# Editing a minibinder against an actinomycete hydrolase

The target is an alpha/beta hydrolase family protein from Actinomycetes, or possibly one domain of it: MLVHGGGHGAWAFERLTPLLVQEGHYVVARDLPGHGLRARVPRSYTTRPLHAQEFAHEPSPIAHLRLADYRDQVIATVRRLAERMPDREIVLLGHSMAGLILNEVGEAVPELIGRLVYLSAWMTGDGTAFTDYMSEPEFATGLIPSILLADPAVAGALRMDFRSNDPGYRAGVKAAFAADVEDDEWDAIANLLSPDTPAGPLAERVTVTADRWGRIPRTYICCTNDQALPLPAQHRFVKEADHHTPGNPTDVRELPTSHSPFASAPDQLAEALLQL

The starting binder is a helical protein of 65 residues: SRAARGLEVFSFFVKLAKKLARRERRGEGEDNEEILARFLALGKRFKDEGDEEAKRQIERLIDSL

Backbone model:
């Protein structure tokens, strides 16, 4: 099962999915609540030219979404997969923000998960929130704060303008998420991105215990040129997880990509996953 | 709540990060690491303990930049 990050949708895995299926894997990717086909956009996002003050202050239509809403959807999908394919091992992959979901699902139903795969994802420590990390030195060089156009505490979301005509803003967004994607292809991807990611899940504490989450084999795929989640931040997540579960160290893999190897290097990502 | 204060600290960090990036472009970023360290300490006091004076000091720190 493949779980997309903030602003994305199941469409993120369009190139990866057939590469896994042709090798005999059953692949499921679904839109998280408030994303993809379930997206709800602020009214100001569809108004052009963009009214900057309105966009900065409009309450997000998805501000109510919590980590439990995401966790429960992923658990429900995992249970259906386990029932339909009891002889198959479930691999749960999460990109970026979806690391929080992997943490919660692994803790809730460790018996259903054969392997957790963190693709430059927020593999945060026991009893922590992602907001505990955001200003730390390993994270502070990430570009995401510089491209946010609303106050997360006011809007209830991390808000970006993927339809901007400002060349500087567009370059900043691409640098953060997809530096190694071709410009025409990035234009197509930006058209599929939704402006709001709910802020609530970032401030919620996760639980990952040695006896539940900690029993699951885990892989961390580092994106070495990532400017959304810097490589030192990815290394810190691995180091903390290995310290927490010294008898179950993380299997670390590396891709020489931006934040978005599912777009820029789908064949390399597939090869890494097929070796697991 | 601690979660609500965590979001406020994150919102302060978004403002700070933009100001630190501007200082770096102007060649004024020599002390950016020290400013970030002060922010981290104040942010923890506000988030974990509800220290309203720490919140006011964060606001003054950001406004001074």
């Amino acid at each position: 099962m493949l779980v997309h990050g903030g602003g994305h949708g199941a469409w993120a895995f369009e190139r990866l999915t057939p590469l896994l299926v042709q090798e005999g894997h059953y692949v499921v990717a679904r839109d998280l609540p408030g994303h993809g086909l379930r997206a709800r956009v602020p009214r100001s996002y569809t108004t052009r030219p963009l009214h900057a003050q309105e966009f900065a202050h409009e309450p997000s239509p998805i501000a109510h979404l919590r980590l439990a809403d995401y966790r429960d959807q992923v658990i429900a999908t995992v249970r259906r997969l386990a029932e339909r394919m009891p002889d198959r091992e479930i691999v749960l992959l999460g990109h970026s923000m979806a690391g929080l979901i992997l943490n919660e699902v692994g803790e809730a139903v460790p018996e259903l998960i054969g392997r957790l795969v963190y693709l430059s994802a927020w593999m945060t420590g026991d009893g922590t929130a992602f907001t505990d990390y955001m200003s730390e030195p390993e994270f502070a060089t990430g570009l995401i704060p510089s491209i946010l156009l609303a106050d997360p505490a006011v809007a209830g979301a991390l808000r970006m303008d993927f339809r901007s005509n400002d060349p500087g803003y567009r370059a900043g967004v691409k640098a953060a998420f997809a530096a190694d994607v071709e410009d025409d292809e990035w234009d197509a991807i930006a058209n599929l991105l939704s402006p709001d990611t709910p802020a609530g899940p970032l401030a919620e504490r996760v639980t990952v215990t040695a006896d539940r989450w900690g029993r699951i084999p885990r892989t961390y795929i580092c994106c070495t040129n990532d400017q959304a989640l810097p490589l030192p931040a990815q290394h810190r997540f691995v180091k903390e997880a290995d310290h927490h579960t010294p008898g179950n160290p993380t299997d670390v893999r590396e891709l020489p990509t931006s934040h978005s190897p599912f777009a820029s290097a789908p064949d390399q990502l597939a090869e890494a996953l097929l070796q697991l | 709540s601690r979660a609500a204060r965590g979001l406020e600290v994150f919102s302060f960090f978004v403002k700070l990060a933009k100001k630190l990036a501007r200082r770096e472009r102007r060649g004024e970023g020599e002390d950016n690491e020290e400013i970030l360290a002060r922010f981290l300490a104040l942010g923890k006091r506000f988030k974990d303990e509800g220290d309203e004076e720490a919140k006011r000091q964060i606001e003054r720190l950001i406004d001074s930049l």

The site on the target combines a largely nonpolar patch (M134, L148, P152, A153, L158, A199, L202, A203) with polar residues such as D132, S135, E136, S146 and D151. Residues numbered above 100 are always the target's, and the rest are the binder's. Nothing here is measured in a lab: structures and outcomes alike are computed. Each design is made from the current lead, initially the starting binder, and compared with it.

## 1. L7F+F10W

Scoring of L7F+F10W against the target places its predicted binding far below the current lead. In the binder's first helix, L7 rests on target A199 and A203, while F10 lies among T131, M134, L148, P152 and L158. The edited binder has no reliable modelled position. The larger rings may crowd the patch, though neither can be blamed individually.

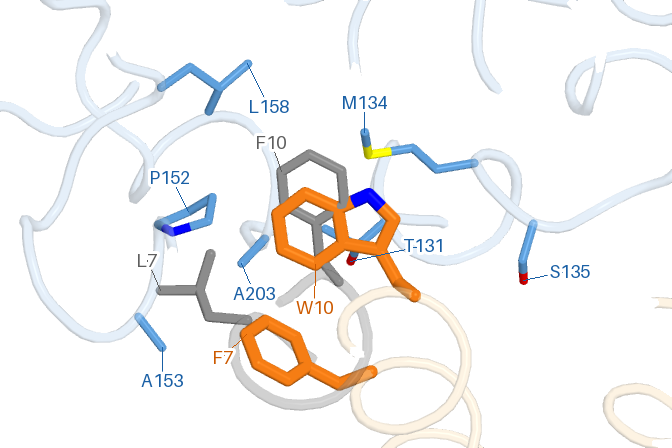
L7F+F10W near target M134, P152 and A203, with old side chains gray, new ones orange and target residues blue. Here and below, any dashes link polar atoms that lie close in one sampled model; the description keeps to bonds found in a majority of the models.

## 2. S11A+F13R

Here S11A+F13R is examined. Predicted binding is diminished by it. S11, in helix 1, hydrogen-bonds to target D151 and the backbone of A153, and alanine has no hydroxyl to do so. F13 covers target M134, S135, A140 and P145, whereas arginine keeps the P145 contact and bonds to the A140 backbone. Either edit could account for the decline.

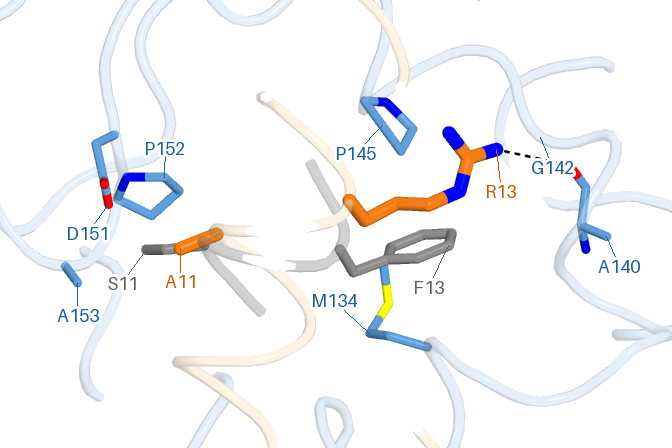
S11A+F13R with target M134, A140, P145, D151 and A153.

## 3. L7V

The binder is changed by L7V. What follows for predicted binding is severe impairment. Valine leaves target A199 and A203 and only grazes T131, and the binder's S11 loses its bond to the A153 backbone. The shorter side chain probably cannot reach the small target alanines, and it is also less at home in a helix.

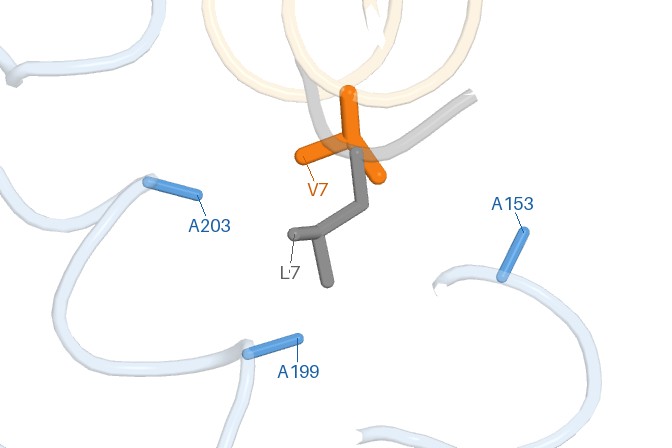
L7V beside target A153, A199 and A203.

## 4. K18D

Scoring of K18D puts its predicted binding far beneath the current lead. K18, further along helix 1, leans on target S146 and hydrogen-bonds to the L148 backbone. With aspartate, no dependable complex emerges. A short acid is unlikely to replace a long side chain that can donate a hydrogen bond to a backbone carbonyl.

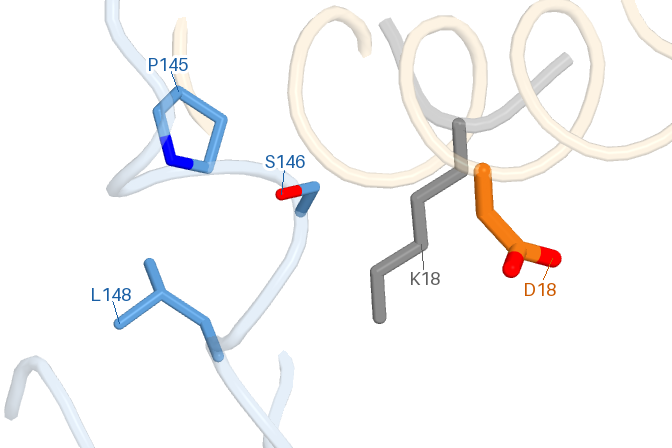
K18D beside target P145, S146 and L148.

## 5. F10M

Here F10M is examined. Predicted binding is enhanced, and this design becomes the current lead. Methionine keeps target T131, M134 and P152, gives up L148 and L158, and reaches L202. The binder's A17 also settles against P145. A flexible nonpolar chain may fit this hollow better than a rigid ring.

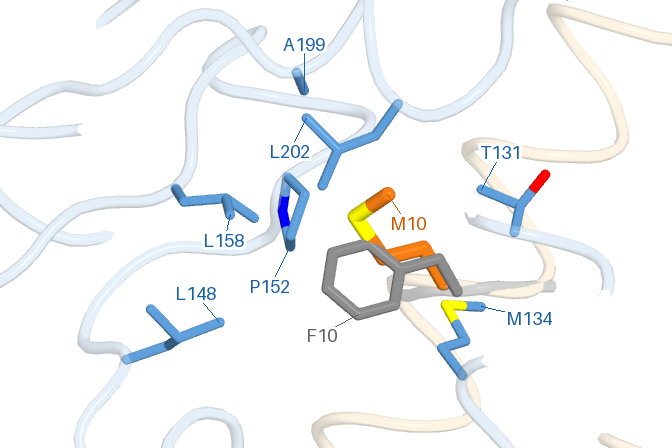
F10M among target T131, M134, L148, P152, L158 and L202.

## 6. F13L

The binder is changed by F13L. The predicted result is weaker binding, so the current lead stays. Of the target surface that phenylalanine covers, leucine holds only P145, losing M134, S135 and A140. In helix 2, the binder's F39 and L40 lose contacts with S135 and E136. A broad ring seems to suit this stretch better than a branched chain.

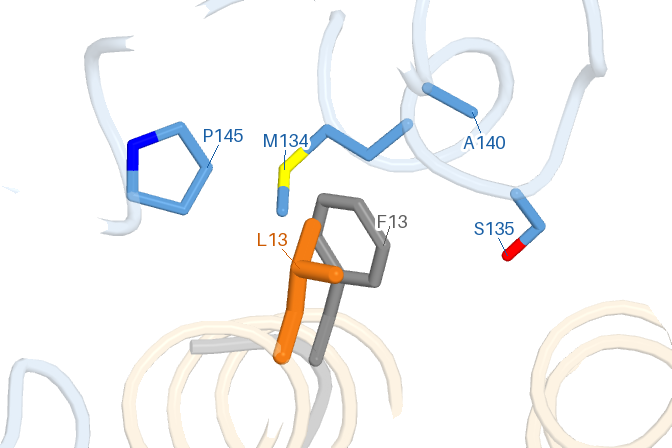
F13L with target M134, S135, A140 and P145.

## 7. L7A

Scoring of L7A places it far below the current lead in predicted binding. In that lead, L7 spans target A153, A199 and A203, but with alanine the binder cannot be placed with confidence. Since alanine favors helices, this result and L7V together point toward lost nonpolar reach.

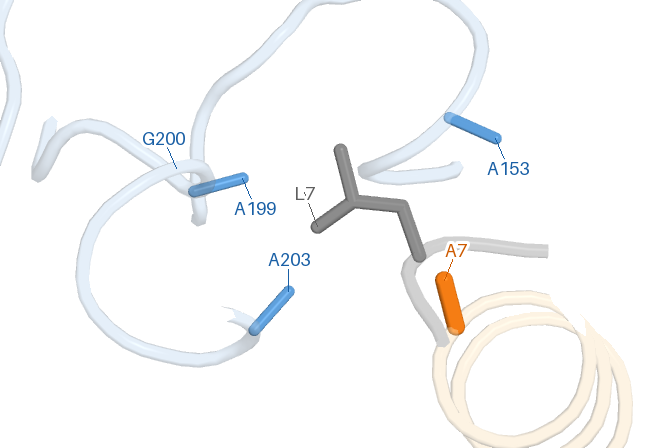
L7A facing target A153, A199 and A203.

## 8. L7S+F13V+L36Y

Here L7S+F13V+L36Y is examined. Binding is predicted to fall. Serine trades leucine's packing for a faint touch on target A203. V13 retains M134, S135 and P145 but loses A140, while Y36, in helix 2, rests on A140 as leucine does. The binder's R2 also loses its salt bridge to D132. The contacts do not explain why the drop is milder than for L7A alone.

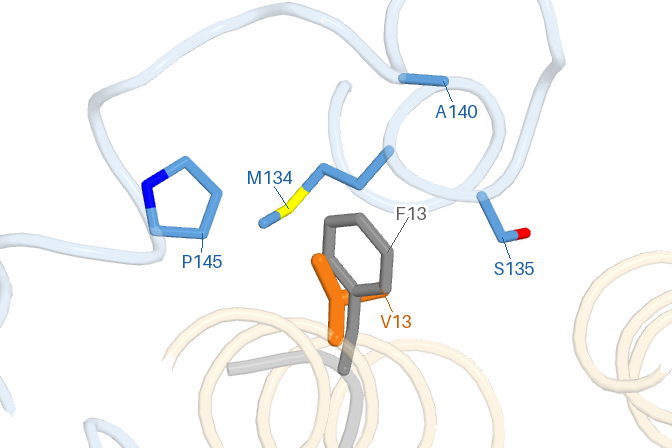
The F13V edit with target M134, S135, A140 and P145.

## 9. L7S+S11A

The binder is changed by L7S+S11A. A large impairment of binding is predicted. The edits remove both the leucine that covers the target's alanines and the hydroxyl that bonds to D151 and A153, and no trustworthy placement remains. Losing two holds one helical turn apart may loosen this end of helix 1.

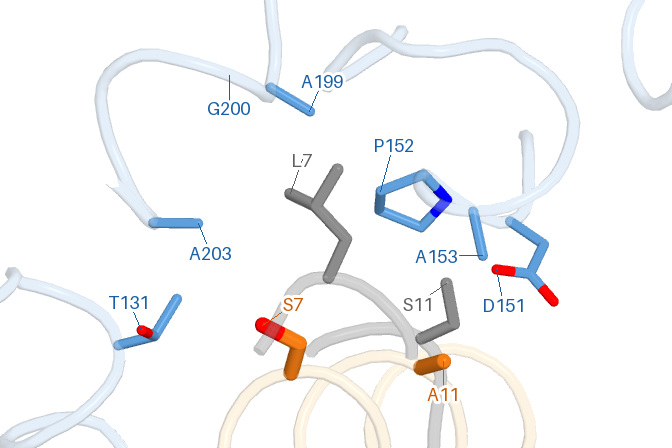
L7S+S11A near target D151, A153, A199 and A203.

## 10. S11P+L40Q

Scoring of S11P+L40Q leaves its predicted binding far short of the current lead. Before the edits, S11 bonds to target D151 and A153, and L40, in helix 2, lies against E136. Afterward, the modelled complex is too uncertain to read. Proline lacks the hydroxyl and tends to break helices, making it the likelier cause, although it is not tested alone.

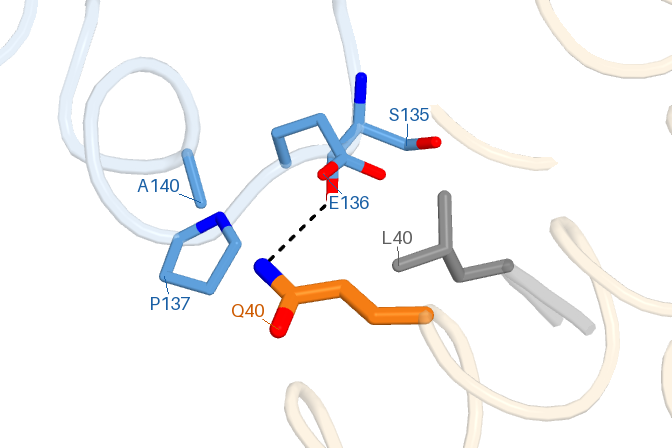
The L40Q edit near target S135, E136, P137 and A140.

## 11. K18I

Here K18I is examined. Predicted binding is sharply diminished. Isoleucine merely brushes target P145, S146 and L148, and cannot make lysine's hydrogen bond to the L148 backbone. Both an acid and a hydrophobe now fare poorly here, suggesting that lysine's length and amino group matter.

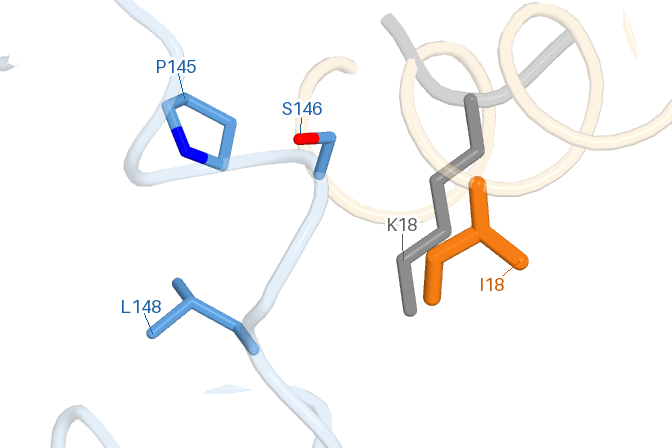
K18I beside target P145, S146 and L148.

## 12. A21Q+K47R+S64R

The binder is changed by A21Q+K47R+S64R. What follows is a predicted enhancement, and all three edits enter the current lead. In helix 2, R47 keeps lysine's salt bridge to target D132 and hydrogen bond to the T131 backbone, and adds packing against D132. Q21, in helix 1, lightly meets L143 and S146, where alanine has no lasting contact. Position 64, in helix 3, makes no stable contact with either side chain. Arginine's broad charged tip may help at D132, but the gain belongs to the set.

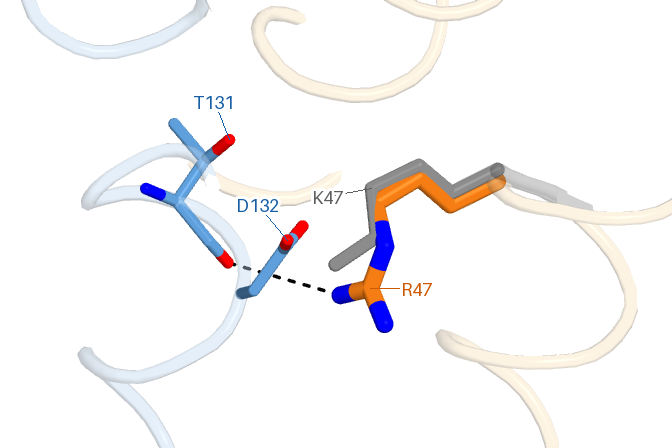
The K47R edit beside target T131 and D132.

## 13. F13Y+L40D

Scoring of F13Y+L40D places its predicted binding above the current lead, which it replaces. Tyrosine keeps a ring on target M134, S135 and P145, but loses A140. D40 still lies against S135 and E136, gives up P137, and adds a hydrogen bond to S135. The binder's Q21 now bonds to S146 as well. These polar links may outweigh having D40 near the like-charged E136, though the two edits cannot be separated.

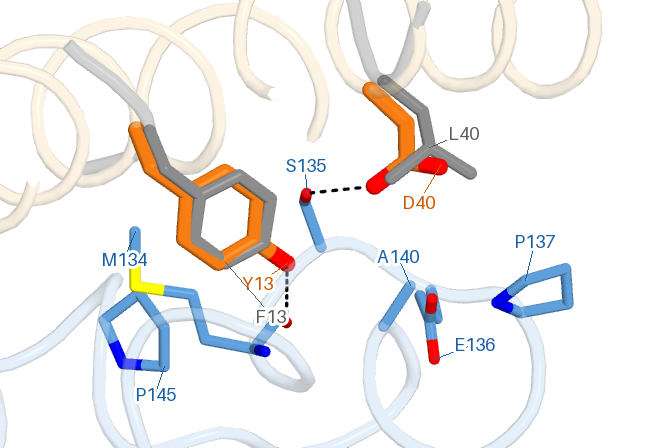
F13Y+L40D with target M134, S135, E136 and P145.

## 14. L7M+E8M+Y13R

Here L7M+E8M+Y13R is examined. Predicted binding is greatly reduced, and the edits are dropped. M7 keeps target A153 and A199 but exchanges A203 for P152. M8 loses glutamate's marginal touch on A153. R13 holds only P145, leaving M134 and S135, and the binder's Q21 loses its bond to S146. Losing the ring is a plausible contributor, as in design 2, but the other edits may share the cost.

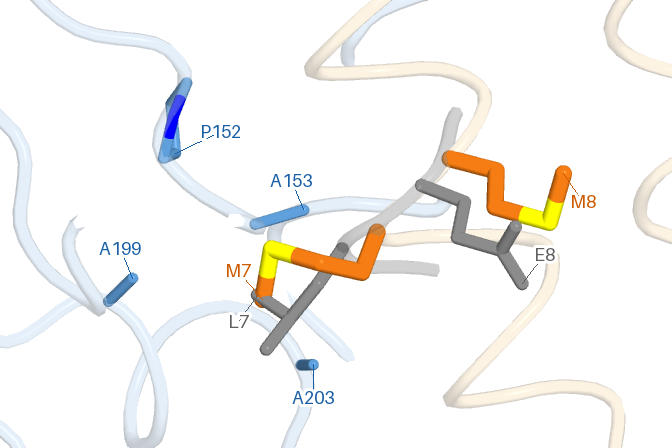
The L7M+E8M edits near target P152, A153, A199 and A203.

## What this target wants from a binder

The best design is design 13, which carries F10M+F13Y+A21Q+L40D+K47R+S64R and is predicted to bind far better than the start, with a confidently modelled interface.

Its sequence is: SRAARGLEVMSFYVKLAKKLQRRERRGEGEDNEEILARFDALGKRFRDEGDEEAKRQIERLIDRL

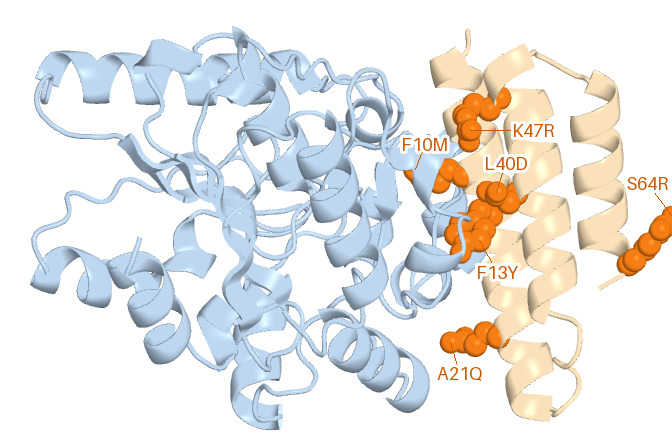
The final complex, with the target pale blue, the binder pale orange and side chains that differ from the start as orange spheres.

The predictions favor a nonpolar core on binder helix 1. They point to leucine at 7 against target A153, A199 and A203, methionine at 10 against M134, P152 and L202, and an aromatic ring at 13 across M134, S135 and P145. Of the retained edits, only F10M shows its benefit in isolation.

Around that core, they favor polar side chains with specific partners. K18 bonds to the target's L148 backbone, and S11 bonds to D151 and A153, although S11 is only ever edited alongside another position. Q21 at S146, D40 at S135 and R47 at D132 arrive in groups, so their individual value is less certain.

The predictions argue against shortening L7, replacing K18 with an acid or a hydrophobe, and removing the ring at 13. More tentatively, they disfavor larger rings at 7 and 10 together, and proline within helix 1.